# Tuning a minibinder against a bacterial HIT family hydrolase

An aspartate stands out on one loop of the target, a bacterial HIT family hydrolase, its negative charge following a nonpolar run of isoleucine, proline and alanine. A helical minibinder of 77 residues lies against this loop and its surroundings.

Target sequence: MEEPTIFEKIISGDIPADIVLDGEGFLAFRDINPQAPEHVLVIPKTKIRGIHELNLLDAETLYAFMQGIRKTALHLGLEEGGYRVVFNTGKDAQQSVDYIHAHILGGRAMTWPPG

Starting binder: SEEELNALVRKIAEIQIAYWREQLEAFKNGELTREEAEDYLKRFVNYAKQIKDSPELRDLYEEILSLIREFKEELYR

Here is the predicted structure of the unmutated complex.
Amino acid sequence: MEEPTIFEKIISGDIPADIVLDGEGFLAFRDINPQAPEHVLVIPKTKIRGIHELNLLDAETLYAFMQGIRKTALHLGLEEGGYRVVFNTGKDAQQSVDYIHAHILGGRAMTWPPG
Amino acid sequence: SEEELNALVRKIAEIQIAYWREQLEAFKNGELTREEAEDYLKRFVNYAKQIKDSPELRDLYEEILSLIREFKEELYR
């Protein structure tokens, strides 16, 4: 039995977070080490470890999570300027928490290539 | 360990407070809309509720309450 991730502790309230949106099936909160003027993480309220485990979510849960990303970007006012959504999966992508999370990055021009 | 968790939580709260002080100053300088300021105030209040009952964070809780007061004064003056 593994120790809960920090994101599970944020959901449970054991670790406080700057919650941007708390919606049906998702939670959005500000990244404590922002890499853009807007840097918000969106997670589903059902734990999977990353994109490679998307098959473990039913369609309703997956839809709610993906809609959570859209709703959060809209709430942040990023629709006109645009934003980048990043999922880091695994060691080469430097995934640091073993819980799927989408990074919303906005409020500045994003560089290309990514990484 | 519980000691490591408490230290992490305190560091997170201190970083968060610093960020919110910056947003208060931005609002005073006309760099935020009223709607943006109202959203930050709601987030301040919610954050305070998350740490309200943590004795080890009492000093930070009081600091957040002071920020909430200042933000309300600017928003509703």

Every structure and binding outcome here comes from prediction, and none has been measured. Each variant is made from the best design so far, called the parent, and compared with it.

1. On the binder's first helix, Val9 rests against target Ile15 and Pro16, and Ile12 against target Ile32. Would you expect V9I with I12M to loosen the binder's hold? No, the predicted hold tightens, and this variant becomes the parent. Ile9 keeps the same partners, while Met12 reaches target Ile15 as well as Ile32. The longer side chains probably fill this nonpolar patch better, though neither substitution is tested alone.

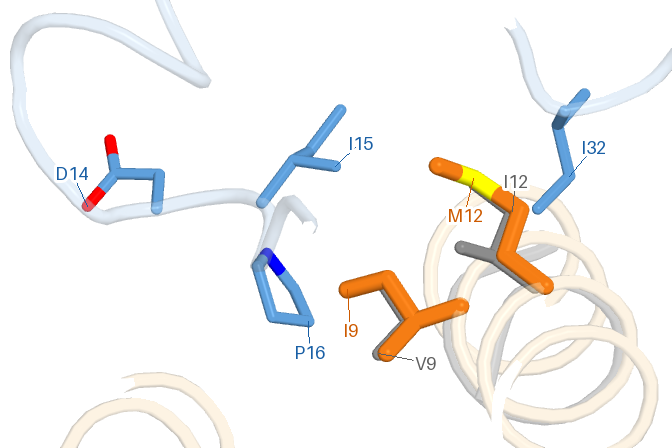
V9I and I12M beside target Ile15, Pro16 and Ile32, with old side chains gray, new ones orange and target residues blue. Only one of the repeated predictions is pictured each time, with dashes for its possible hydrogen bonds; the discussion ignores those that don't recur across predictions.

2. On the binder's second helix, Asn46 grazes target Ile19, and Tyr47 lies over target Pro16 and Ala17. What do N46I and Y47I do to binding? They greatly weaken it in the prediction, so the parent stays. The variant cannot be placed reliably on the target. Aromatic rings stack well on proline, so losing the tyrosine is a plausible cause.

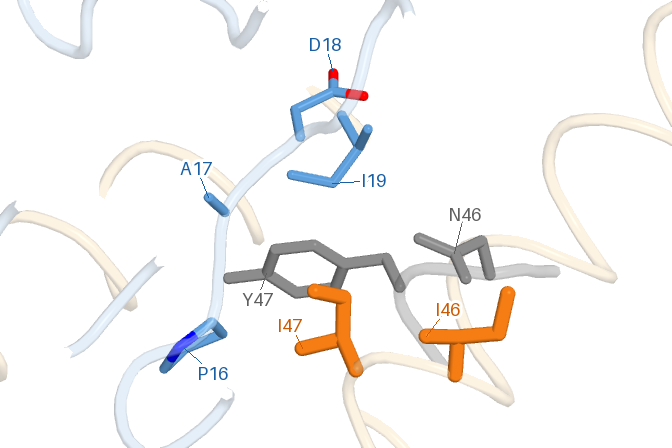
Y47I and N46I near target Pro16, Ala17 and Ile19.

3. Binder Met12 spans target Ile15 and Ile32, while binder Tyr19 leans on target Arg30. May I ask whether M12Q with Y19H is bad news for binding? Yes, it is predicted to be very bad news, and the variant is dropped. No dependable bound structure emerges. One possible reason is that glutamine puts a polar amide between isoleucine side chains that cannot hydrogen-bond to it.

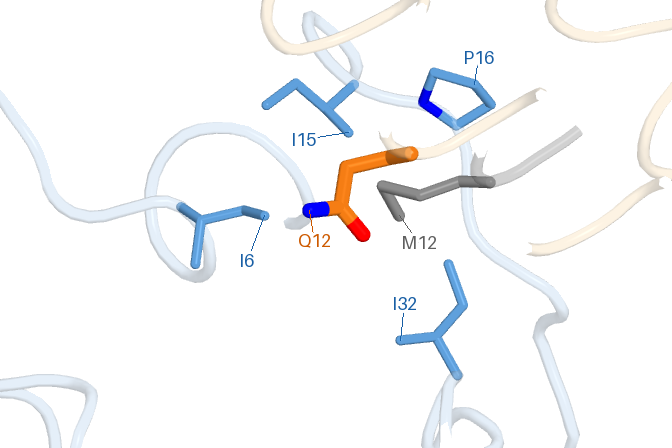
M12Q near target Ile6, Ile15 and Ile32.

4. The binder's own Ile15 touches target Ile32, and its Tyr47 covers target Pro16 and Ala17. Is binding lower or higher after I15V and Y47K? Predicted binding is far lower, and the parent stands. The binder's placement is too uncertain to show new contacts. Valine shortens a nonpolar side chain, but the feature shared with variant 2 is the missing ring at position 47, which adds to the suspicion that it matters.

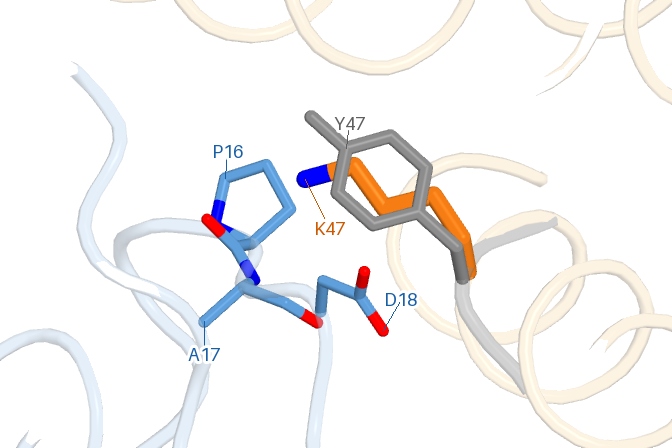
Y47K, overlaid on the parent's pose, beside target Pro16, Ala17 and Asp18.

5. Binder Gln16 hydrogen-bonds to the loop's aspartate, target Asp18, a helical turn from where Met12 meets target Ile15 and Ile32. Assume M12F and Q16I are introduced: is binding predicted to drop? Yes, it is, and neither is kept. Phe12 adds a contact with target Ile6, Ile16 touches target Asp18 and Ile32, and binder Trp20 gains a hydrogen bond to Asp18. These gains do not explain the decline, although a nonpolar side chain against a carboxylate may carry a cost.

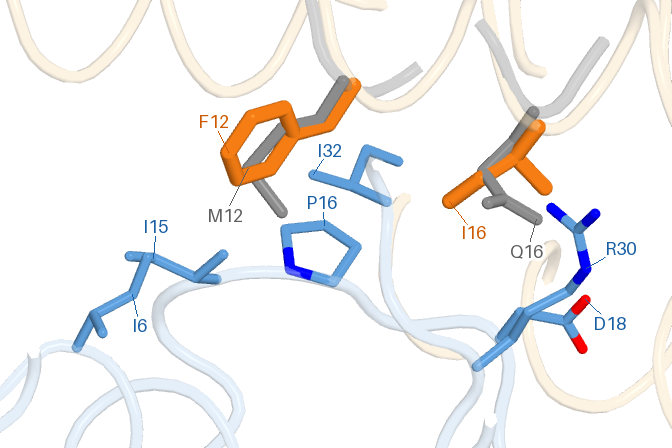
M12F and Q16I among target Ile6, Ile15, Asp18 and Ile32.

6. The parent still has Gln16 bonded to target Asp18 and Tyr19 against target Arg30. Would you expect Q16F with Y19E to loosen its hold? Yes, the modelled hold loosens greatly, so the parent remains. Yet Glu19 forms a salt bridge with target Arg30, Phe16 contacts target Asp18 and Ile32, and binder Trp20 again bonds to Asp18. The salt bridge may fail to repay the loss of a ring against the arginine, or phenylalanine may shield the aspartate from water.

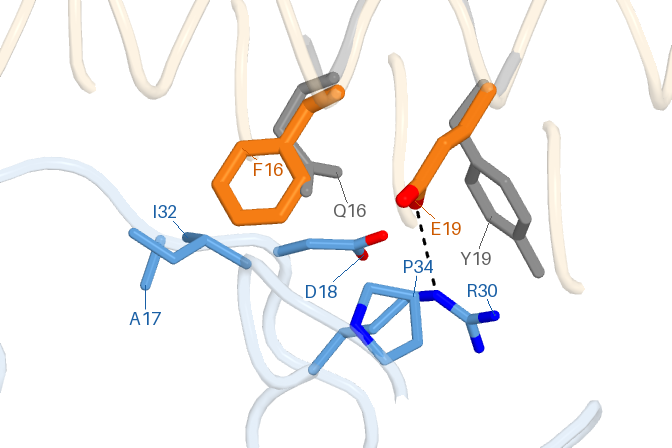
Q16F and Y19E near target Asp18, Arg30 and Ile32.

7. Take the same binder pair, Gln16 at target Asp18 and Tyr19 at target Arg30. What do Q16N and Y19H do to binding? They strengthen predicted binding, and both are carried forward. His19 lies against target Arg30 and also hydrogen-bonds to it, while the shorter Asn16 only brushes target Asp18 and Ile32. Binder Trp20 bonds to Asp18, as in variants 5 and 6, so that bond alone is not enough. The benefit may come from combining it with a small polar neighbor and a ring at the arginine. Since Y19H is tolerated here, M12Q looks the likelier culprit in variant 3.

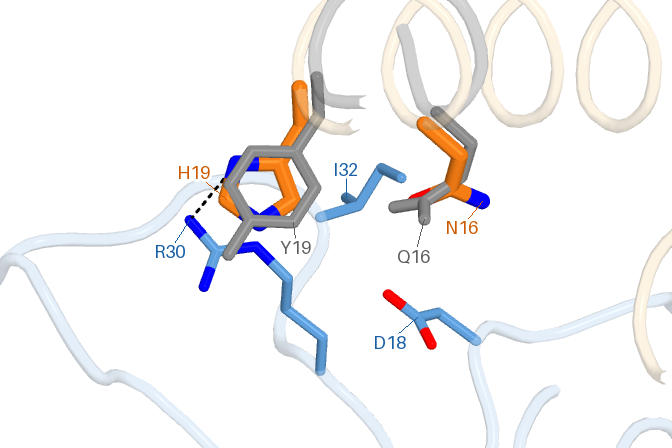
Q16N and Y19H facing target Asp18, Arg30 and Ile32.

8. Binder Ile9 sits on target Ile15 and Pro16, whereas binder Tyr40 scarcely reaches target Glu38. Might I9N with Y40E be bad news for binding? Yes, predicted binding suffers badly, and both are discarded. There is no trustworthy complex to inspect. Asparagine presumably suits the nonpolar patch poorly, and the new glutamate could be repelled by target Glu38.

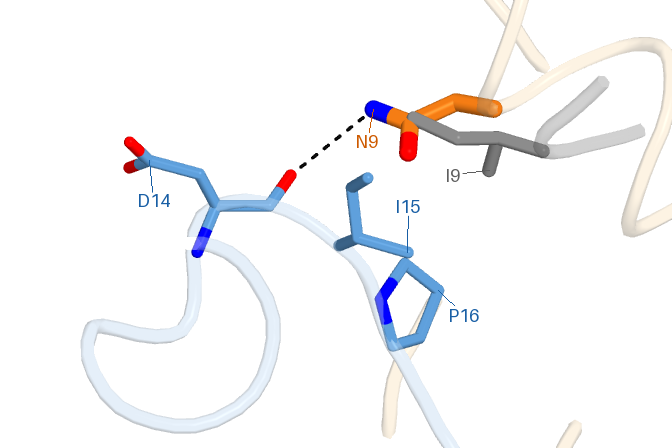
I9N beside target Asp14, Ile15 and Pro16.

9. Binder Asp39 touches and hydrogen-bonds to target His75, and binder Ile51 presses on target Pro16. Is binding lower or higher after D39E and I51E? It is computed to be much lower, leaving the parent in place. The binder finds no convincing position. D39E only lengthens an acid, whereas I51E brings a charge to a nonpolar contact, making the latter the stronger suspect.

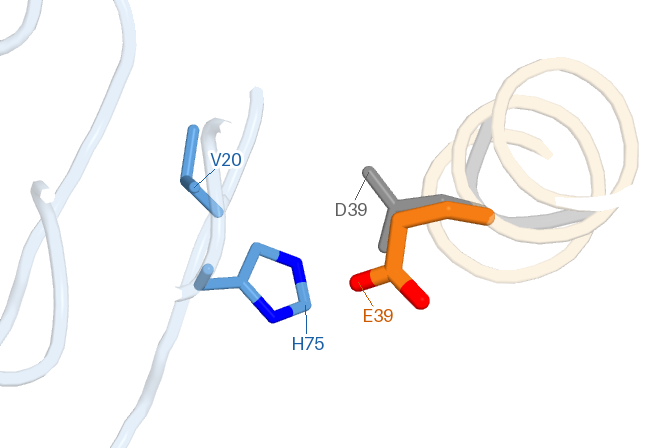
D39E, superimposed on the parent's pose, near target Val20 and His75.

10. Binder Met12 bridges target Ile15 and Ile32, Trp20 bonds to target Asp18, and Asn46 skims target Ala17 and Ile19. Suppose M12I, W20H and N46V are introduced: is binding predicted to drop? Yes, steeply, and none is retained. The bound arrangement is uncertain. Isoleucine at position 12 is compatible with the starting interface, so suspicion leans toward histidine failing to match tryptophan's reach, though any of the three could contribute.

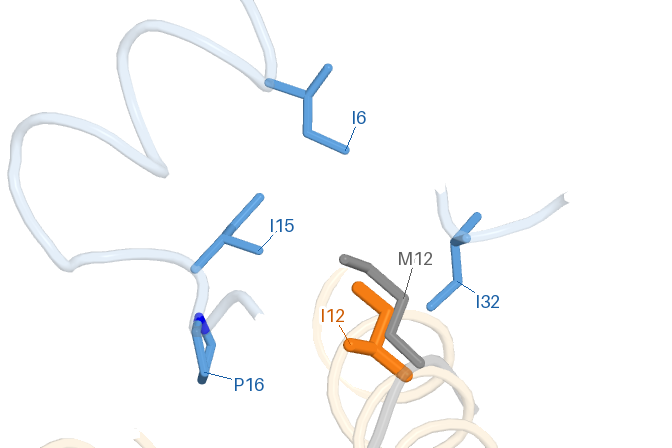
M12I, laid onto the parent's pose, near target Ile6, Ile15 and Ile32.

11. Binder Arg43 forms a salt bridge with target Asp18 and touches target Val20, close to the like charge of target Arg30. Glu62, on the binder's third helix, has no lasting target contact. Would you expect R43S with E62Q to loosen the hold? Yes, the predicted hold is far looser, and the parent is unchanged. No reliable placement is found. Losing the arginine's charge and long side chain probably outweighs any relief from repulsion.

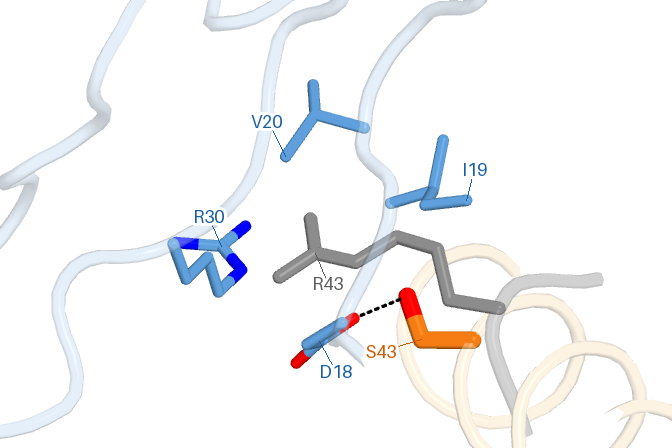
R43S near target Asp18, Val20 and Arg30.

12. Binder Trp20 and Arg43 converge on target Asp18, through a hydrogen bond and a salt bridge respectively. What do W20Y and R43M do to binding? They sharply weaken modelled binding, and the variant is set aside. Its position on the target is unresolved. Methionine offers much of arginine's length without its charge, hinting that bulk is insufficient, but the simultaneous loss of tryptophan clouds that reading.

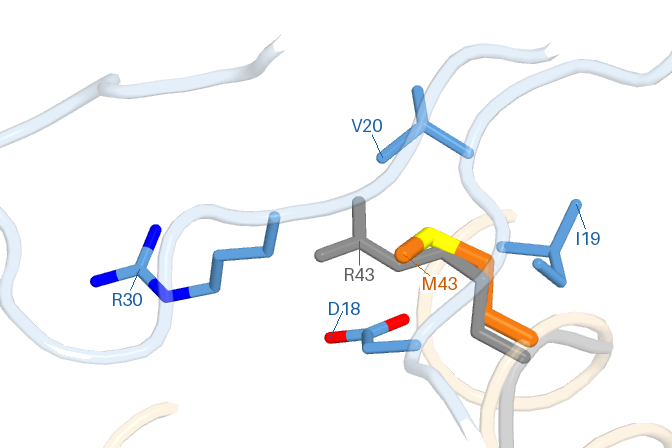
R43M, overlaid on the parent's pose, beside target Asp18, Val20 and Arg30.

13. Binder Ile15 rests on target Ile32, while Glu35 in the binder's second helix and Ser54 in its following loop make no consistent contact. May I ask whether I15K, E35R and S54K are bad news for binding? No, the prediction is good news, and this variant becomes the parent. Lys15 keeps the contact with target Ile32 and adds a hydrogen bond to target Asn33. Lys54 settles against target Pro16, and Arg35 just reaches target His75. Lysine's nonpolar stem and charged tip plausibly suit the interface's edge, though the credit cannot be divided.

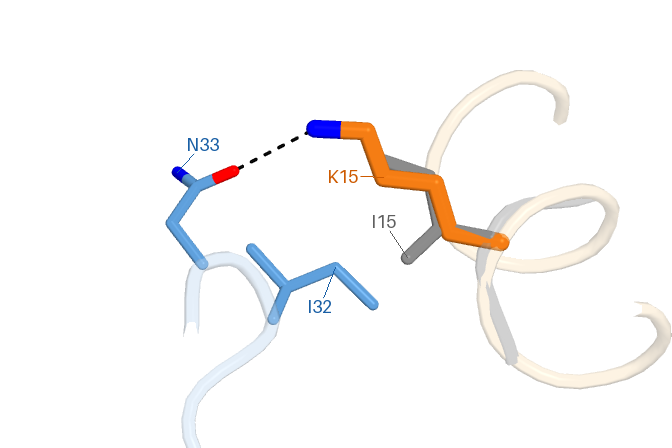
I15K beside target Ile32 and Asn33.

14. Binder Asp39 lies against target His75 and bonds to it, while binder Gln50 touches target Pro16 and hydrogen-bonds to the backbone of target Ala17. Is binding lower or higher after D39E and Q50D? It is predicted to be lower, so the parent stays. Glu39 keeps the hydrogen bond but loses the snug contact with the histidine. Asp50 still meets the proline but loses the backbone bond, probably because it is shorter and lacks an amide donor. Either loss could account for the decline.

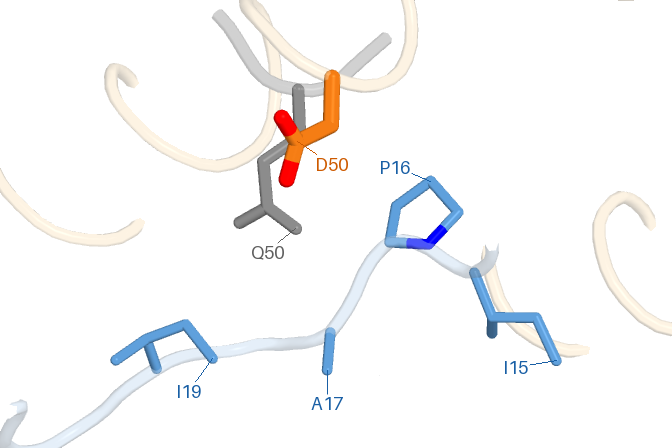
Q50D near target Pro16, Ala17 and Ile19.

15. Binder His19 rests on target Arg30 and bonds to it, and binder Asn46 lightly touches target Ile19. Assume H19V and N46M are introduced: is binding predicted to drop? Yes, by a wide margin, and neither is adopted. Met46 makes fuller contact with target Ile19, but Val19 hardly reaches the arginine, and binder Asp39 no longer nestles against target His75. Losing the ring and its hydrogen bond seems to cost more than methionine supplies.

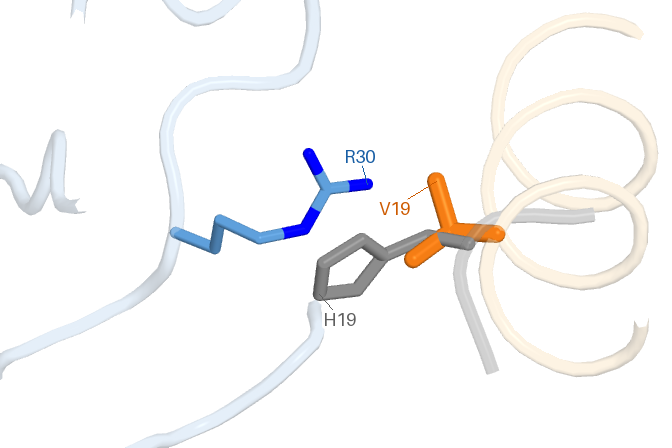
H19V beside target Arg30.

16. Binder Trp20 and Arg43 still engage target Asp18, with the arginine also touching target Val20. Would you expect W20Y with R43S to loosen this parent's hold? Yes, the computed hold is much looser, and the parent is retained. Tyr20 and Ser43 both hydrogen-bond to target Asp18, but the salt bridge is gone. Binder His19 loses target Arg30, which binder Tyr40 now touches, and binder Asp39 sits less closely on target His75. Neutral hydrogen bonds apparently cannot replace the original arrangement, and the interface seems to shift.

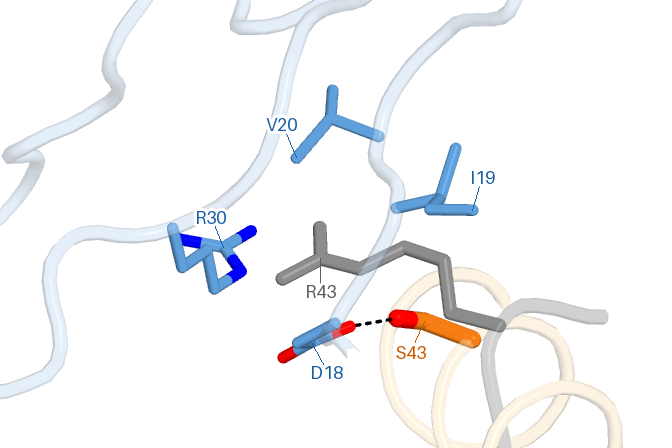
R43S among target Asp18, Ile19, Val20 and Arg30.

The best design overall is variant 13, which carries V9I, I12M, I15K, Q16N, Y19H, E35R and S54K. Its interface is modelled with confidence, and it is predicted to bind far better than the starting binder.

Final binder: SEEELNALIRKMAEKNIAHWREQLEAFKNGELTRREAEDYLKRFVNYAKQIKDKPELRDLYEEILSLIREFKEELYR

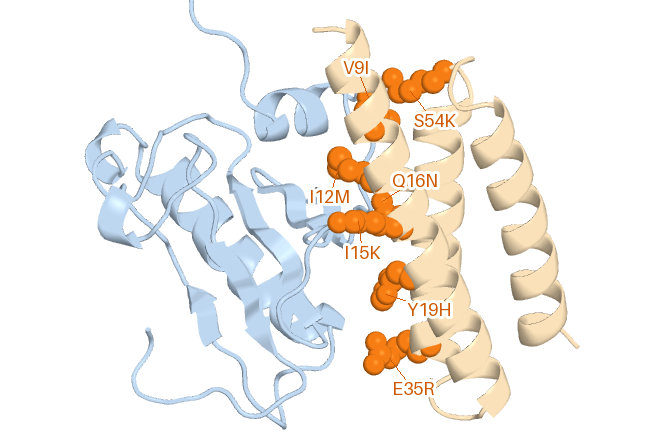
The whole final complex, with the target pale blue, the binder pale orange and side chains that differ from the start as orange spheres.

The predictions favor a binder that covers the target's Ile15, Pro16 and Ile32 with nonpolar side chains. Binder Leu5, Ile9, Met12 and Ile51 do this, together with the ring of Tyr47, while Gln50 supplies an amide for the target's backbone. At target Asp18, they favor binder Arg43 and Trp20, with a small polar residue at position 16. Around this center, they favor histidine at binder position 19 for target Arg30, aspartate at 39 for target His75, and lysines at 15 and 54.

The predictions disfavor polar replacements at binder positions 9, 12 and 51, bulky nonpolar residues at 16, loss of the ring at 19 or 47, and replacement of Trp20 or Arg43. Because every variant combines substitutions, each of these preferences is an inference about what its position needs.